# A nanobody against the protein component of ribonuclease P

The starting design is a nanobody that lies against its target using all three CDR loops and one face of its framework. The target is the protein component of ribonuclease P from Alphaproteobacteria. All structures and binding changes here are computational predictions, not experimental observations.

Target sequence: MSAAYTTMSRRADFLAANRGIRVARPGFVLLANANGGKGQRAGITVTKKIGNAVVRNRMKRRFRALLRELLPDHGLADTDHVLIGRDNGVEREFARLREELIAALGRAREGKGDPPRGARGRKGGGKGRGGNRNAVRAGGAGTP

Starting nanobody: EVQLVESGGGLVQAGGSLRLSCVASGITDSNHLLAWYRQPPGNERDWVATIMDDETFYADSVKGRFTVSRDNAKNTLYLQMNSLEPEDTATYYCWDYLDNIWGQGTLVTVSS

Here is the predicted structure of the unmutated complex.
Amino acid sequence: MSAAYTTMSRRADFLAANRGIRVARPGFVLLANANGGKGQRAGITVTKKIGNAVVRNRMKRRFRALLRELLPDHGLADTDHVLIGRDNGVEREFARLREELIAALGRAREGKGDPPRGARGRKGGGKGRGGNRNAVRAGGAGTP
Amino acid sequence: EVQLVESGGGLVQAGGSLRLSCVASGITDSNHLLAWYRQPPGNERDWVATIMDDETFYADSVKGRFTVSRDNAKNTLYLQMNSLEPEDTATYYCWDYLDNIWGQGTLVTVSS
Repeated sequence: MSAAYTTMSRRADFLAANRGIRVARPGFVLLANANGGKGQRAGITVTKKIGNAVVRNRMKRRFRALLRELLPDHGLADTDHVLIGRDNGVEREFARLREELIAALGRAREGKGDPPRGARGRKGGGKGRGGNRNAVRAGGAGTP
Repeated sequence: EVQLVESGGGLVQAGGSLRLSCVASGITDSNHLLAWYRQPPGNERDWVATIMDDETFYADSVKGRFTVSRDNAKNTLYLQMNSLEPEDTATYYCWDYLDNIWGQGTLVTVSS
């Protein structure tokens, strides 16, 4: 009775996250996408950038353990939760990953995803500024 | 600092083909997980295709007509678009999942 989520089966579904909440941490990126009433679902993406198969499988096992533990109390209803592995997660202490995922899920529940970075201009790079990547004013951290 | 720059857009007649490029500059560890999105005029951005390592994934609307590929030596992602239809008209963007970086976009117009 305590199973709180299912594993997503279609890779295209969780890669097609164009409206979800993104929260990045040193060890992972969390994507959280409302799924139209399909319950809590989860997926894990670990690319070859992370390392060989042994390293990638270990990361997947650690992420599965975290999702299994944390989604019941911290996950979002009717939401697809995807963890994407990052280099700094390979040797990161499990207790730190756990704290960071709890916090990331909390931010996702509050709708406080990370802002985009990159090109800023009017709708795809005219001259100047603007766009959904927010190029309000240069200045401060994060502006190249 | 990573930047993504799209190119290759233009005007093409229905049935035609175009190849788009997305050049990544800076530290490029994010080349492993990249996507193409498109924004039709007056509409929201839609997912088109993703490349993850050596695997490719496509939206149903473009499957069989579009092919994504990557040239790691040039840090370039390509989108080959064949059998273009007027509904493919959009500004096409590349996106980096891990760093949340969008390019400026390149406009594709398909005339009937």

Numbering runs sequentially along each chain, without an antibody scheme. In CDR1 and CDR2, binder His32, Leu33, Met52 and Asp53 gather around the target stretch from Thr45 to Lys49. Binder Thr50 and Phe57, with framework residues Tyr37, Glu44 and Trp47, lie along the target helix from Arg11 to Arg19. CDR3 covers target Arg22 and Ile84, then meets the target's C-terminal tail around Arg117.

## CDR3 and the flanking CDR2 loop

The D99E, I101L variant is predicted to be a stronger binder than the starting design. Binder Asp99 makes a backbone hydrogen bond to target Arg117, and Glu99 keeps it while adding a salt bridge to the same arginine. Binder Leu101 rests against that arginine just as the isoleucine does. Glutamate's extra methylene plausibly brings its charge within reach, although the two replacements are not tested separately. Both enter the baseline, the best design so far, on which each new variant is built.

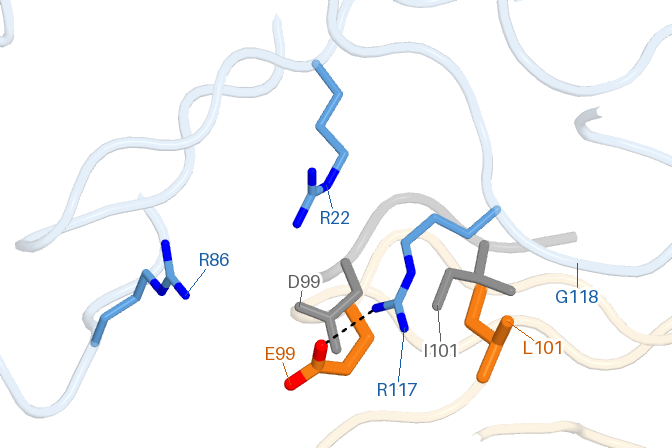
D99E and I101L near target Arg22, Arg86 and Arg117, with old side chains gray, new ones orange and target residues blue. The close-ups each come from a single predicted structure, whose polar contacts are dashed; the text follows the consensus of the predictions, so the two can differ.

Variant M52K, Y97F, L101I gives a predicted loss in affinity. In the baseline, binder Met52 touches target Thr45 and Thr47, binder Tyr97 hydrogen bonds to the backbone of target Leu15, and binder Leu101 lies on target Arg117. The variant cannot be placed reliably, so its contacts are unknown. Losing the tyrosine hydroxyl could hurt, as could bringing a lysine to a basic surface. The baseline stays.

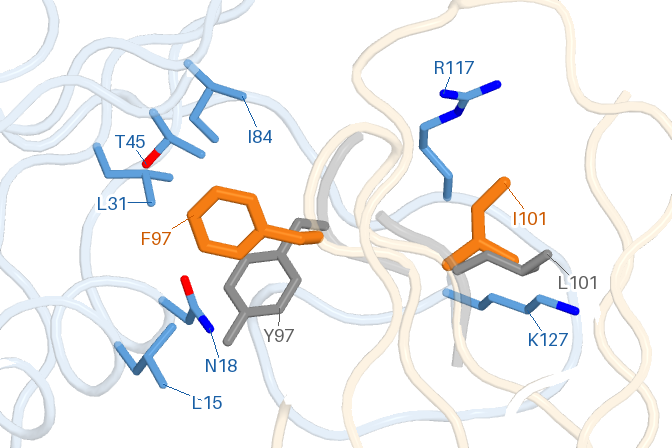
Y97F and L101I with target Leu15, Asn18, Ile84 and Arg117.

For D54G, the binding outlook is likely negative. Binder Asp54 forms a salt bridge with target Lys48 in the starting design but only grazes it in the baseline, and the glycine variant has no dependable pose. Direct contacts explain little here. The acid may attract the target at longer range, or glycine may loosen CDR2, and the aspartate is retained.

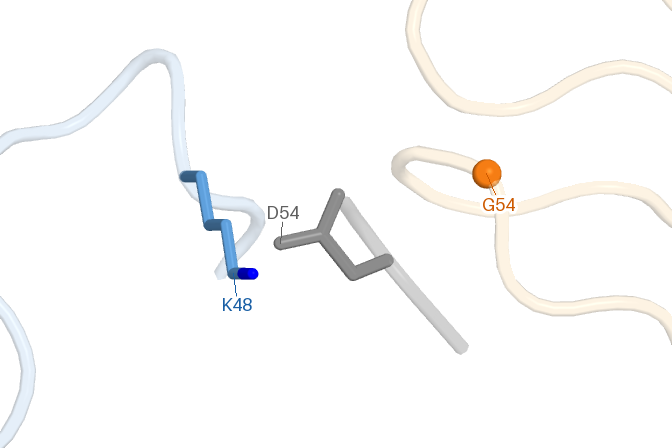
D54G beside target Lys48.

Set against the baseline, W95N is predicted to bind more strongly. Binder Trp95 leans on target Ala17, whereas Asn95 hydrogen bonds to target Asn18. The nanobody shifts, so that its Tyr37 bonds to the backbone of target Leu15, its Trp47 meets that leucine, and its Tyr97 meets target Asn18. Packing is lost between binder Asp29 and target Lys49, and between binder Glu44 and target Arg19. A small polar side chain seems to let the helix settle better against the framework, and W95N is carried forward.

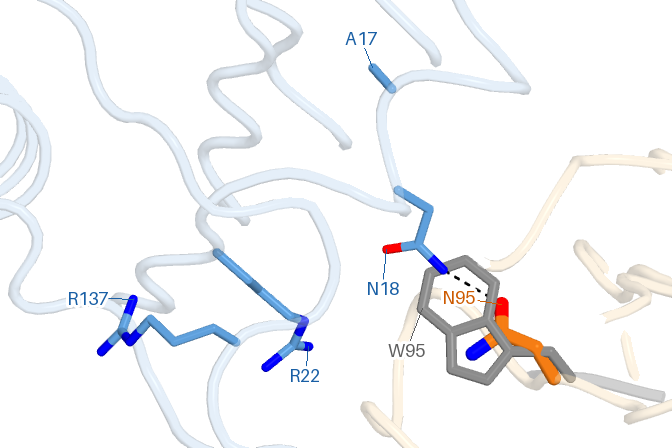
W95N with target Ala17, Asn18 and Arg22.

## CDR1 and CDR2 across the target's strands and helix

Variant L33H, F57W shows a large computed loss in affinity. Binder Leu33 sits on target Thr47 and Ile84, while binder Phe57 covers target Arg11 and Leu15. One replacement adds polarity at a largely nonpolar contact and the other adds bulk against the helix. No convincing arrangement emerges to show which matters more, and the pair is set aside.

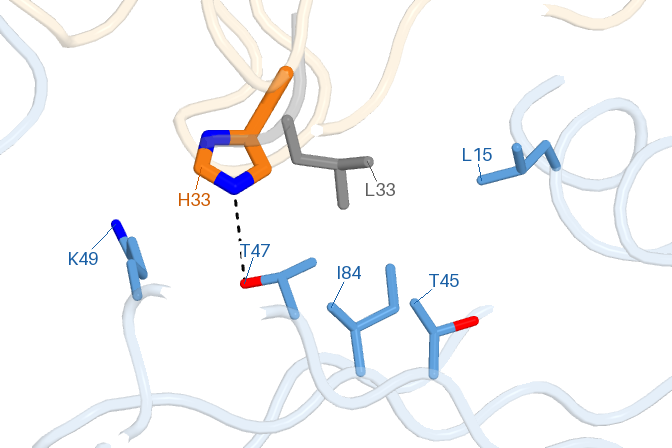
L33H among target Leu15, Thr45, Thr47 and Ile84.

The predicted outlook for F57Q with N100M is strongly negative. Glutamine removes the aromatic ring lying on target Arg11 and Leu15. Methionine removes the amide of binder Asn100, a residue that touches target Arg22 and bonds to the backbone at target Pro115 and Arg117. Either could be costly, but the new contacts are unresolved, and the baseline is unchanged.

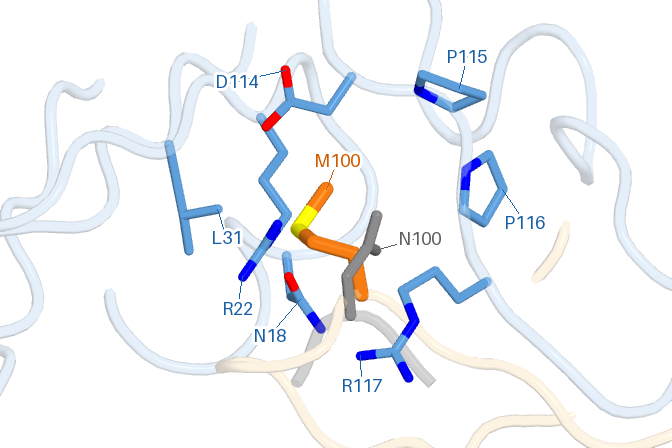
N100M, laid onto the earlier design's pose, with target Arg22, Pro115 and Arg117.

The L33F, D53S, F57Y, L98I variant is modelled as a far weaker binder than the baseline. Binder Asp53 normally fits against target Thr47 and Lys48 and hydrogen bonds to the lysine's backbone. Binder Leu33 and Leu98 both touch target Ile84, so the variant reshapes that nonpolar patch twice, while also shortening binder residue 53 and adding a hydroxyl to the ring by the helix. Without a trustworthy pose I cannot divide the blame, and none is kept.

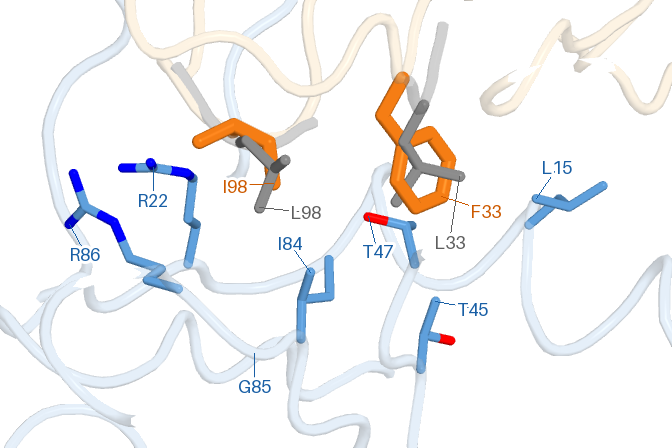
L98I and L33F around target Arg22, Thr47 and Ile84.

F57W alone brings a large predicted loss in affinity. Tryptophan touches target Arg11 and Leu15 just as phenylalanine does, but the nanobody moves and its Glu44 loses the salt bridge to target Arg19. My inference is that, in this baseline, accommodating the larger ring costs an interaction at the other end of the helix. The baseline keeps its phenylalanine.

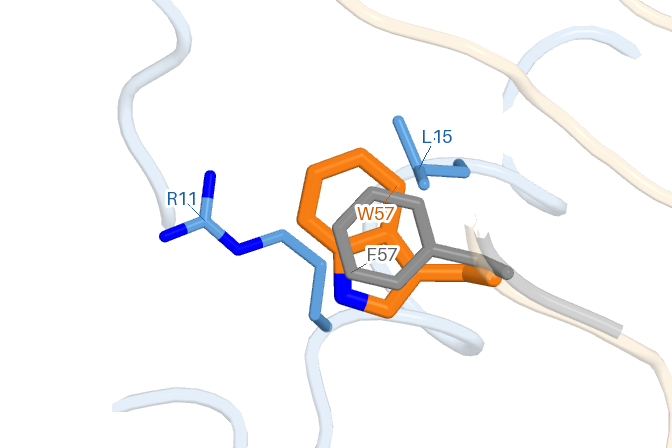
F57W against target Arg11 and Leu15.

For L33Y, D53H, L101E, the computed outlook is strongly negative. Tyrosine puts a large ring where binder Leu33 meets target Thr47 and Ile84, and histidine replaces the acid beside target Lys48. Glutamate might in principle pair with target Arg117, on which binder Leu101 rests, but there is no reliable structure to support that. The variant is dropped.

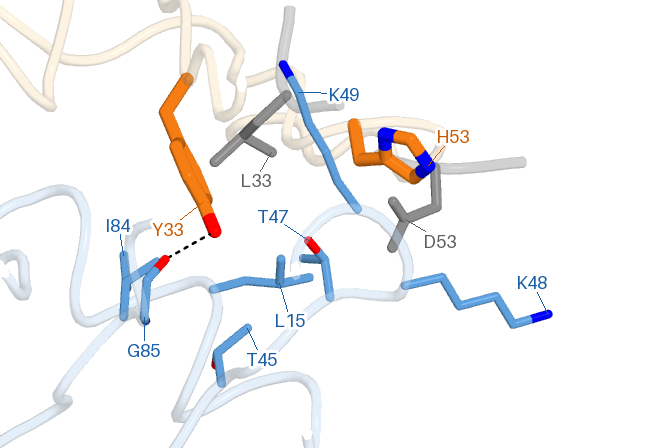
D53H and L33Y with target Thr47, Lys48 and Ile84.

The single L33H variant is predicted to bind far more weakly than the baseline. The leucine's fit on target Thr47 and Ile84 gives way to a complex with no well-defined position. With the rest of this design unchanged, a flat, polar imidazole appears to be a poor substitute for an aliphatic side chain, and the baseline stands.

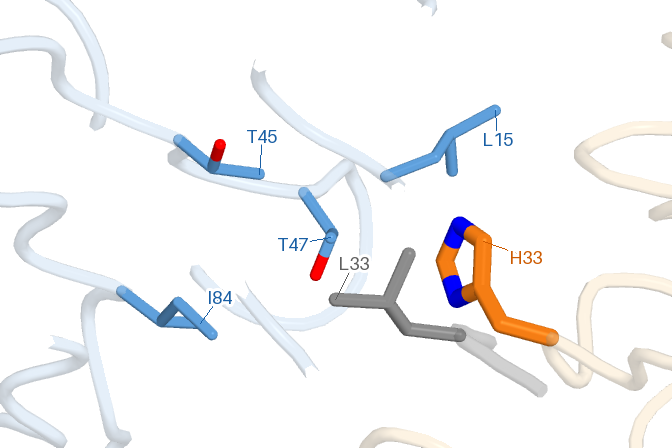
L33H beside target Leu15, Thr45, Thr47 and Ile84.

Variant L33H, T50V, F57W, N100G gives a predicted gain in affinity. Binder His33 keeps target Thr47 but leaves Ile84, and binder Trp57 keeps target Arg11 but leaves Leu15. Binder Val50 touches that leucine as the threonine does, while binder Gly100 gives up the asparagine's hydrogen bonds to the tail. The pose shifts, with new hydrogen bonds from binder Tyr37 to target Asn18 and from binder Tyr97 to the backbone of target Phe14. Binder His32 leaves target Thr47 and Lys49, and binder Met52 leaves target Thr45.

Two replacements that fare badly alone and as a pair are thus accommodated alongside T50V and N100G. Perhaps valine offers target Leu15 a more hydrophobic partner while glycine frees CDR3 to reseat, but neither is isolated. All four enter the baseline.

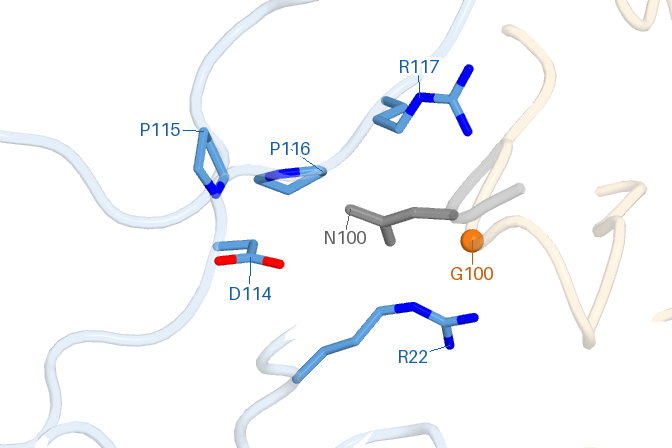
N100G near target Arg22, Pro115, Pro116 and Arg117.

## Around target Thr47, Lys48 and Asn18

The binding outlook for D53Y is predicted to be strongly negative. Binder Asp53 still nestles against target Thr47 and Lys48, bonding to the lysine's backbone, whereas the tyrosine variant finds no secure placement. A short carboxylate suits a backbone NH in positively charged surroundings, and a bulky neutral ring probably sacrifices both fit and charge. The aspartate stays.

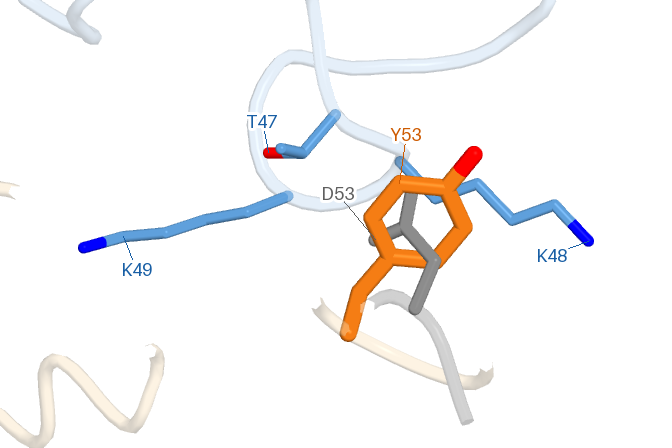
D53Y next to target Thr47, Lys48 and Lys49.

The D53N, Y97R variant is expected to be a far weaker binder than the baseline. Binder Tyr97 lies among target Leu15, Asn18, Leu31 and Ile84 and bonds to the backbone of target Phe14. Arginine would bring a charge into that mostly hydrophobic site, while asparagine removes one beside target Lys48. The variant's geometry is uncertain, so both explanations remain open, and neither replacement is adopted.

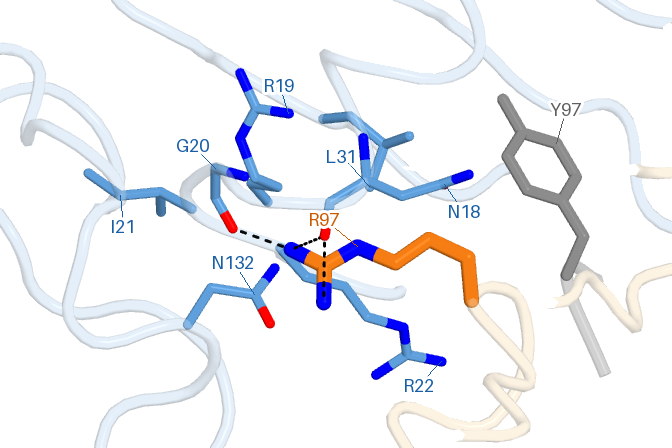
Y97R with target Asn18, Arg19, Arg22 and Leu31.

Variant H32S, L34M, Y58T yields a computed gain in affinity. Binder His32 has no persistent contact in the baseline, but Ser32 sits against target Thr47 and hydrogen bonds to it. Binder positions 34 and 58 make no steady contact before or after. As the pose adjusts, binder Tyr97 gains packing with target Phe14 and binder Leu98 with target Ile84, while binder His33 slips off target Thr47. The serine is the most visible explanation, though the other replacements could act through loop shape. All three are carried forward.

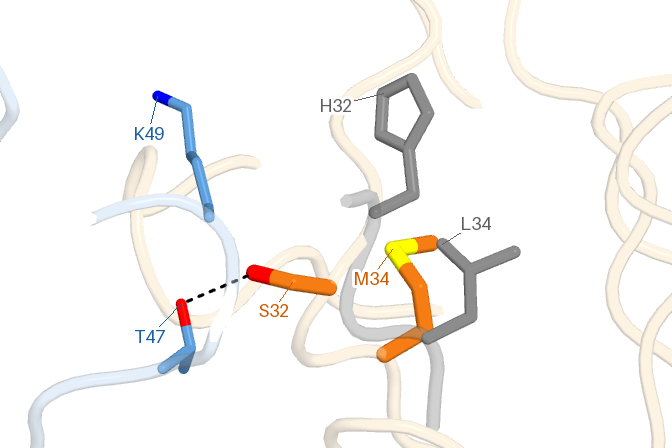
H32S and L34M with target Thr47 and Lys49.

For D53E with N95T, the modelled outlook is strongly negative. Both replacements look mild, yet each alters a hydrogen-bonding residue: binder Asp53 bonds to the backbone of target Lys48, and binder Asn95 to target Asn18. Glutamate keeps the charge but reaches farther, and threonine is shorter and branched. I suspect that reach matters, though no firm pose confirms it, and the baseline holds.

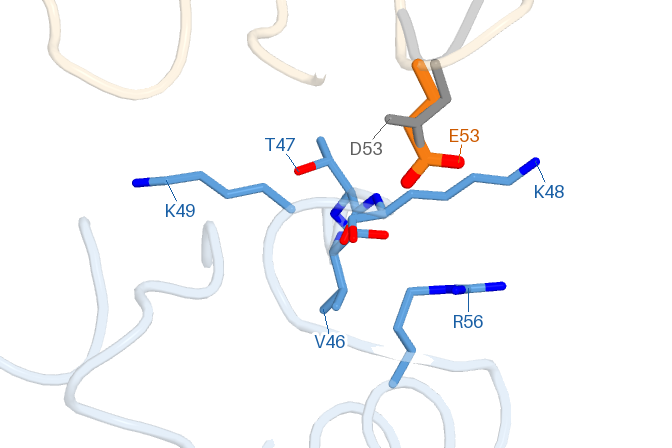
D53E, laid onto the earlier design's pose, with target Thr47, Lys48 and Lys49.

The D53N, N95E, Y97F, L101K variant is predicted to bind far more weakly than the baseline. It neutralizes the acid by target Lys48, changes the partner of target Asn18, removes the hydroxyl available to the backbone of target Phe14, and puts a positive charge by target Arg117. Any of these could contribute. The complex is too uncertain to read, and nothing is retained.

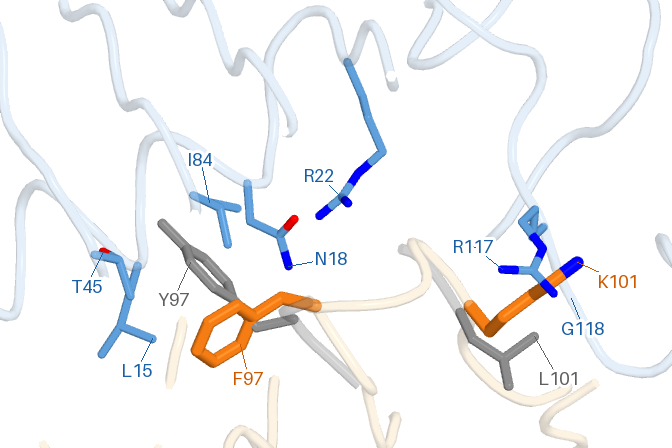
Y97F and L101K, laid onto the earlier design's pose, with target Asn18, Ile84 and Arg117.

Variant H33N, Y97R, L98E, G100A shows a large predicted loss in affinity. Binder His33 and Gly100 only brush the target, whereas binder Tyr97 lies against target Phe14, Leu31 and Ile84, and binder Leu98 against target Thr47 and Ile84. Placing charges on this largely nonpolar patch is the likeliest trouble, although the replacements come together and give no credible pose. The baseline remains.

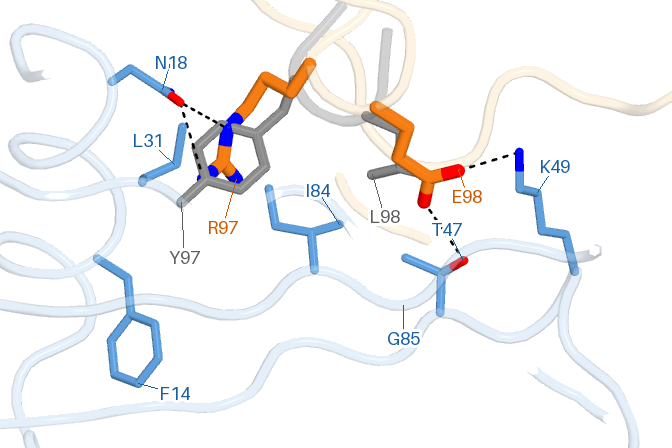
Y97R and L98E among target Phe14, Leu31, Thr47 and Ile84.

## The interface as a whole

The best design overall carries H32S, L33H, L34M, T50V, F57W, Y58T, W95N, D99E, N100G and I101L. It is predicted to bind far better than the starting nanobody, and its interface is modelled with confidence.

Final nanobody: EVQLVESGGGLVQAGGSLRLSCVASGITDSNSHMAWYRQPPGNERDWVAVIMDDETWTADSVKGRFTVSRDNAKNTLYLQMNSLEPEDTATYYCNDYLEGLWGQGTLVTVSS

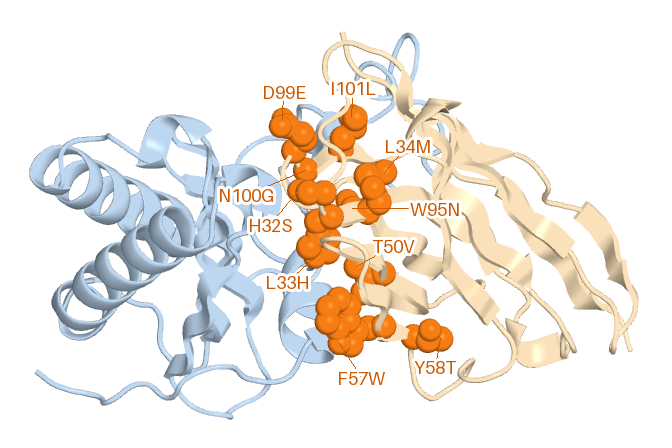
The whole final complex, with the target pale blue, the binder pale orange and side chains that differ from the start as orange spheres.

The predictions favor a hydrophobic center surrounded by well-placed polar contacts. At that center, binder Tyr97 offers a ring to target Phe14, Leu31 and Ile84 and a hydroxyl to the helix backbone, with aliphatic binder Leu98 alongside. Along the helix, they favor asparagine over tryptophan at binder position 95, which joins binder Tyr37 in bonding to target Asn18. Nonpolar binder Trp47 and Val50 cover target Leu15, binder Met52 and Trp57 lie against target Arg11, and acidic binder Glu44 pairs with target Arg19.

At target Thr47 and Lys48, the favored binder residues are short and polar: Ser32 and Asp53. At the tail, binder Glu99 and Leu101 give target Arg117 a countercharge and a nonpolar surface, while binder Trp102 pairs with the target backbone.

The predictions argue against charges at binder positions 97, 98 and 101, and against replacing binder Asp53 or Tyr97, though most of that evidence comes from combined replacements. Glycine at binder position 54 is also disfavored. Binder positions 33 and 57 depend on context: histidine and tryptophan are favored only in the company of T50V and N100G, so they are best judged together with the residues that set how the nanobody sits.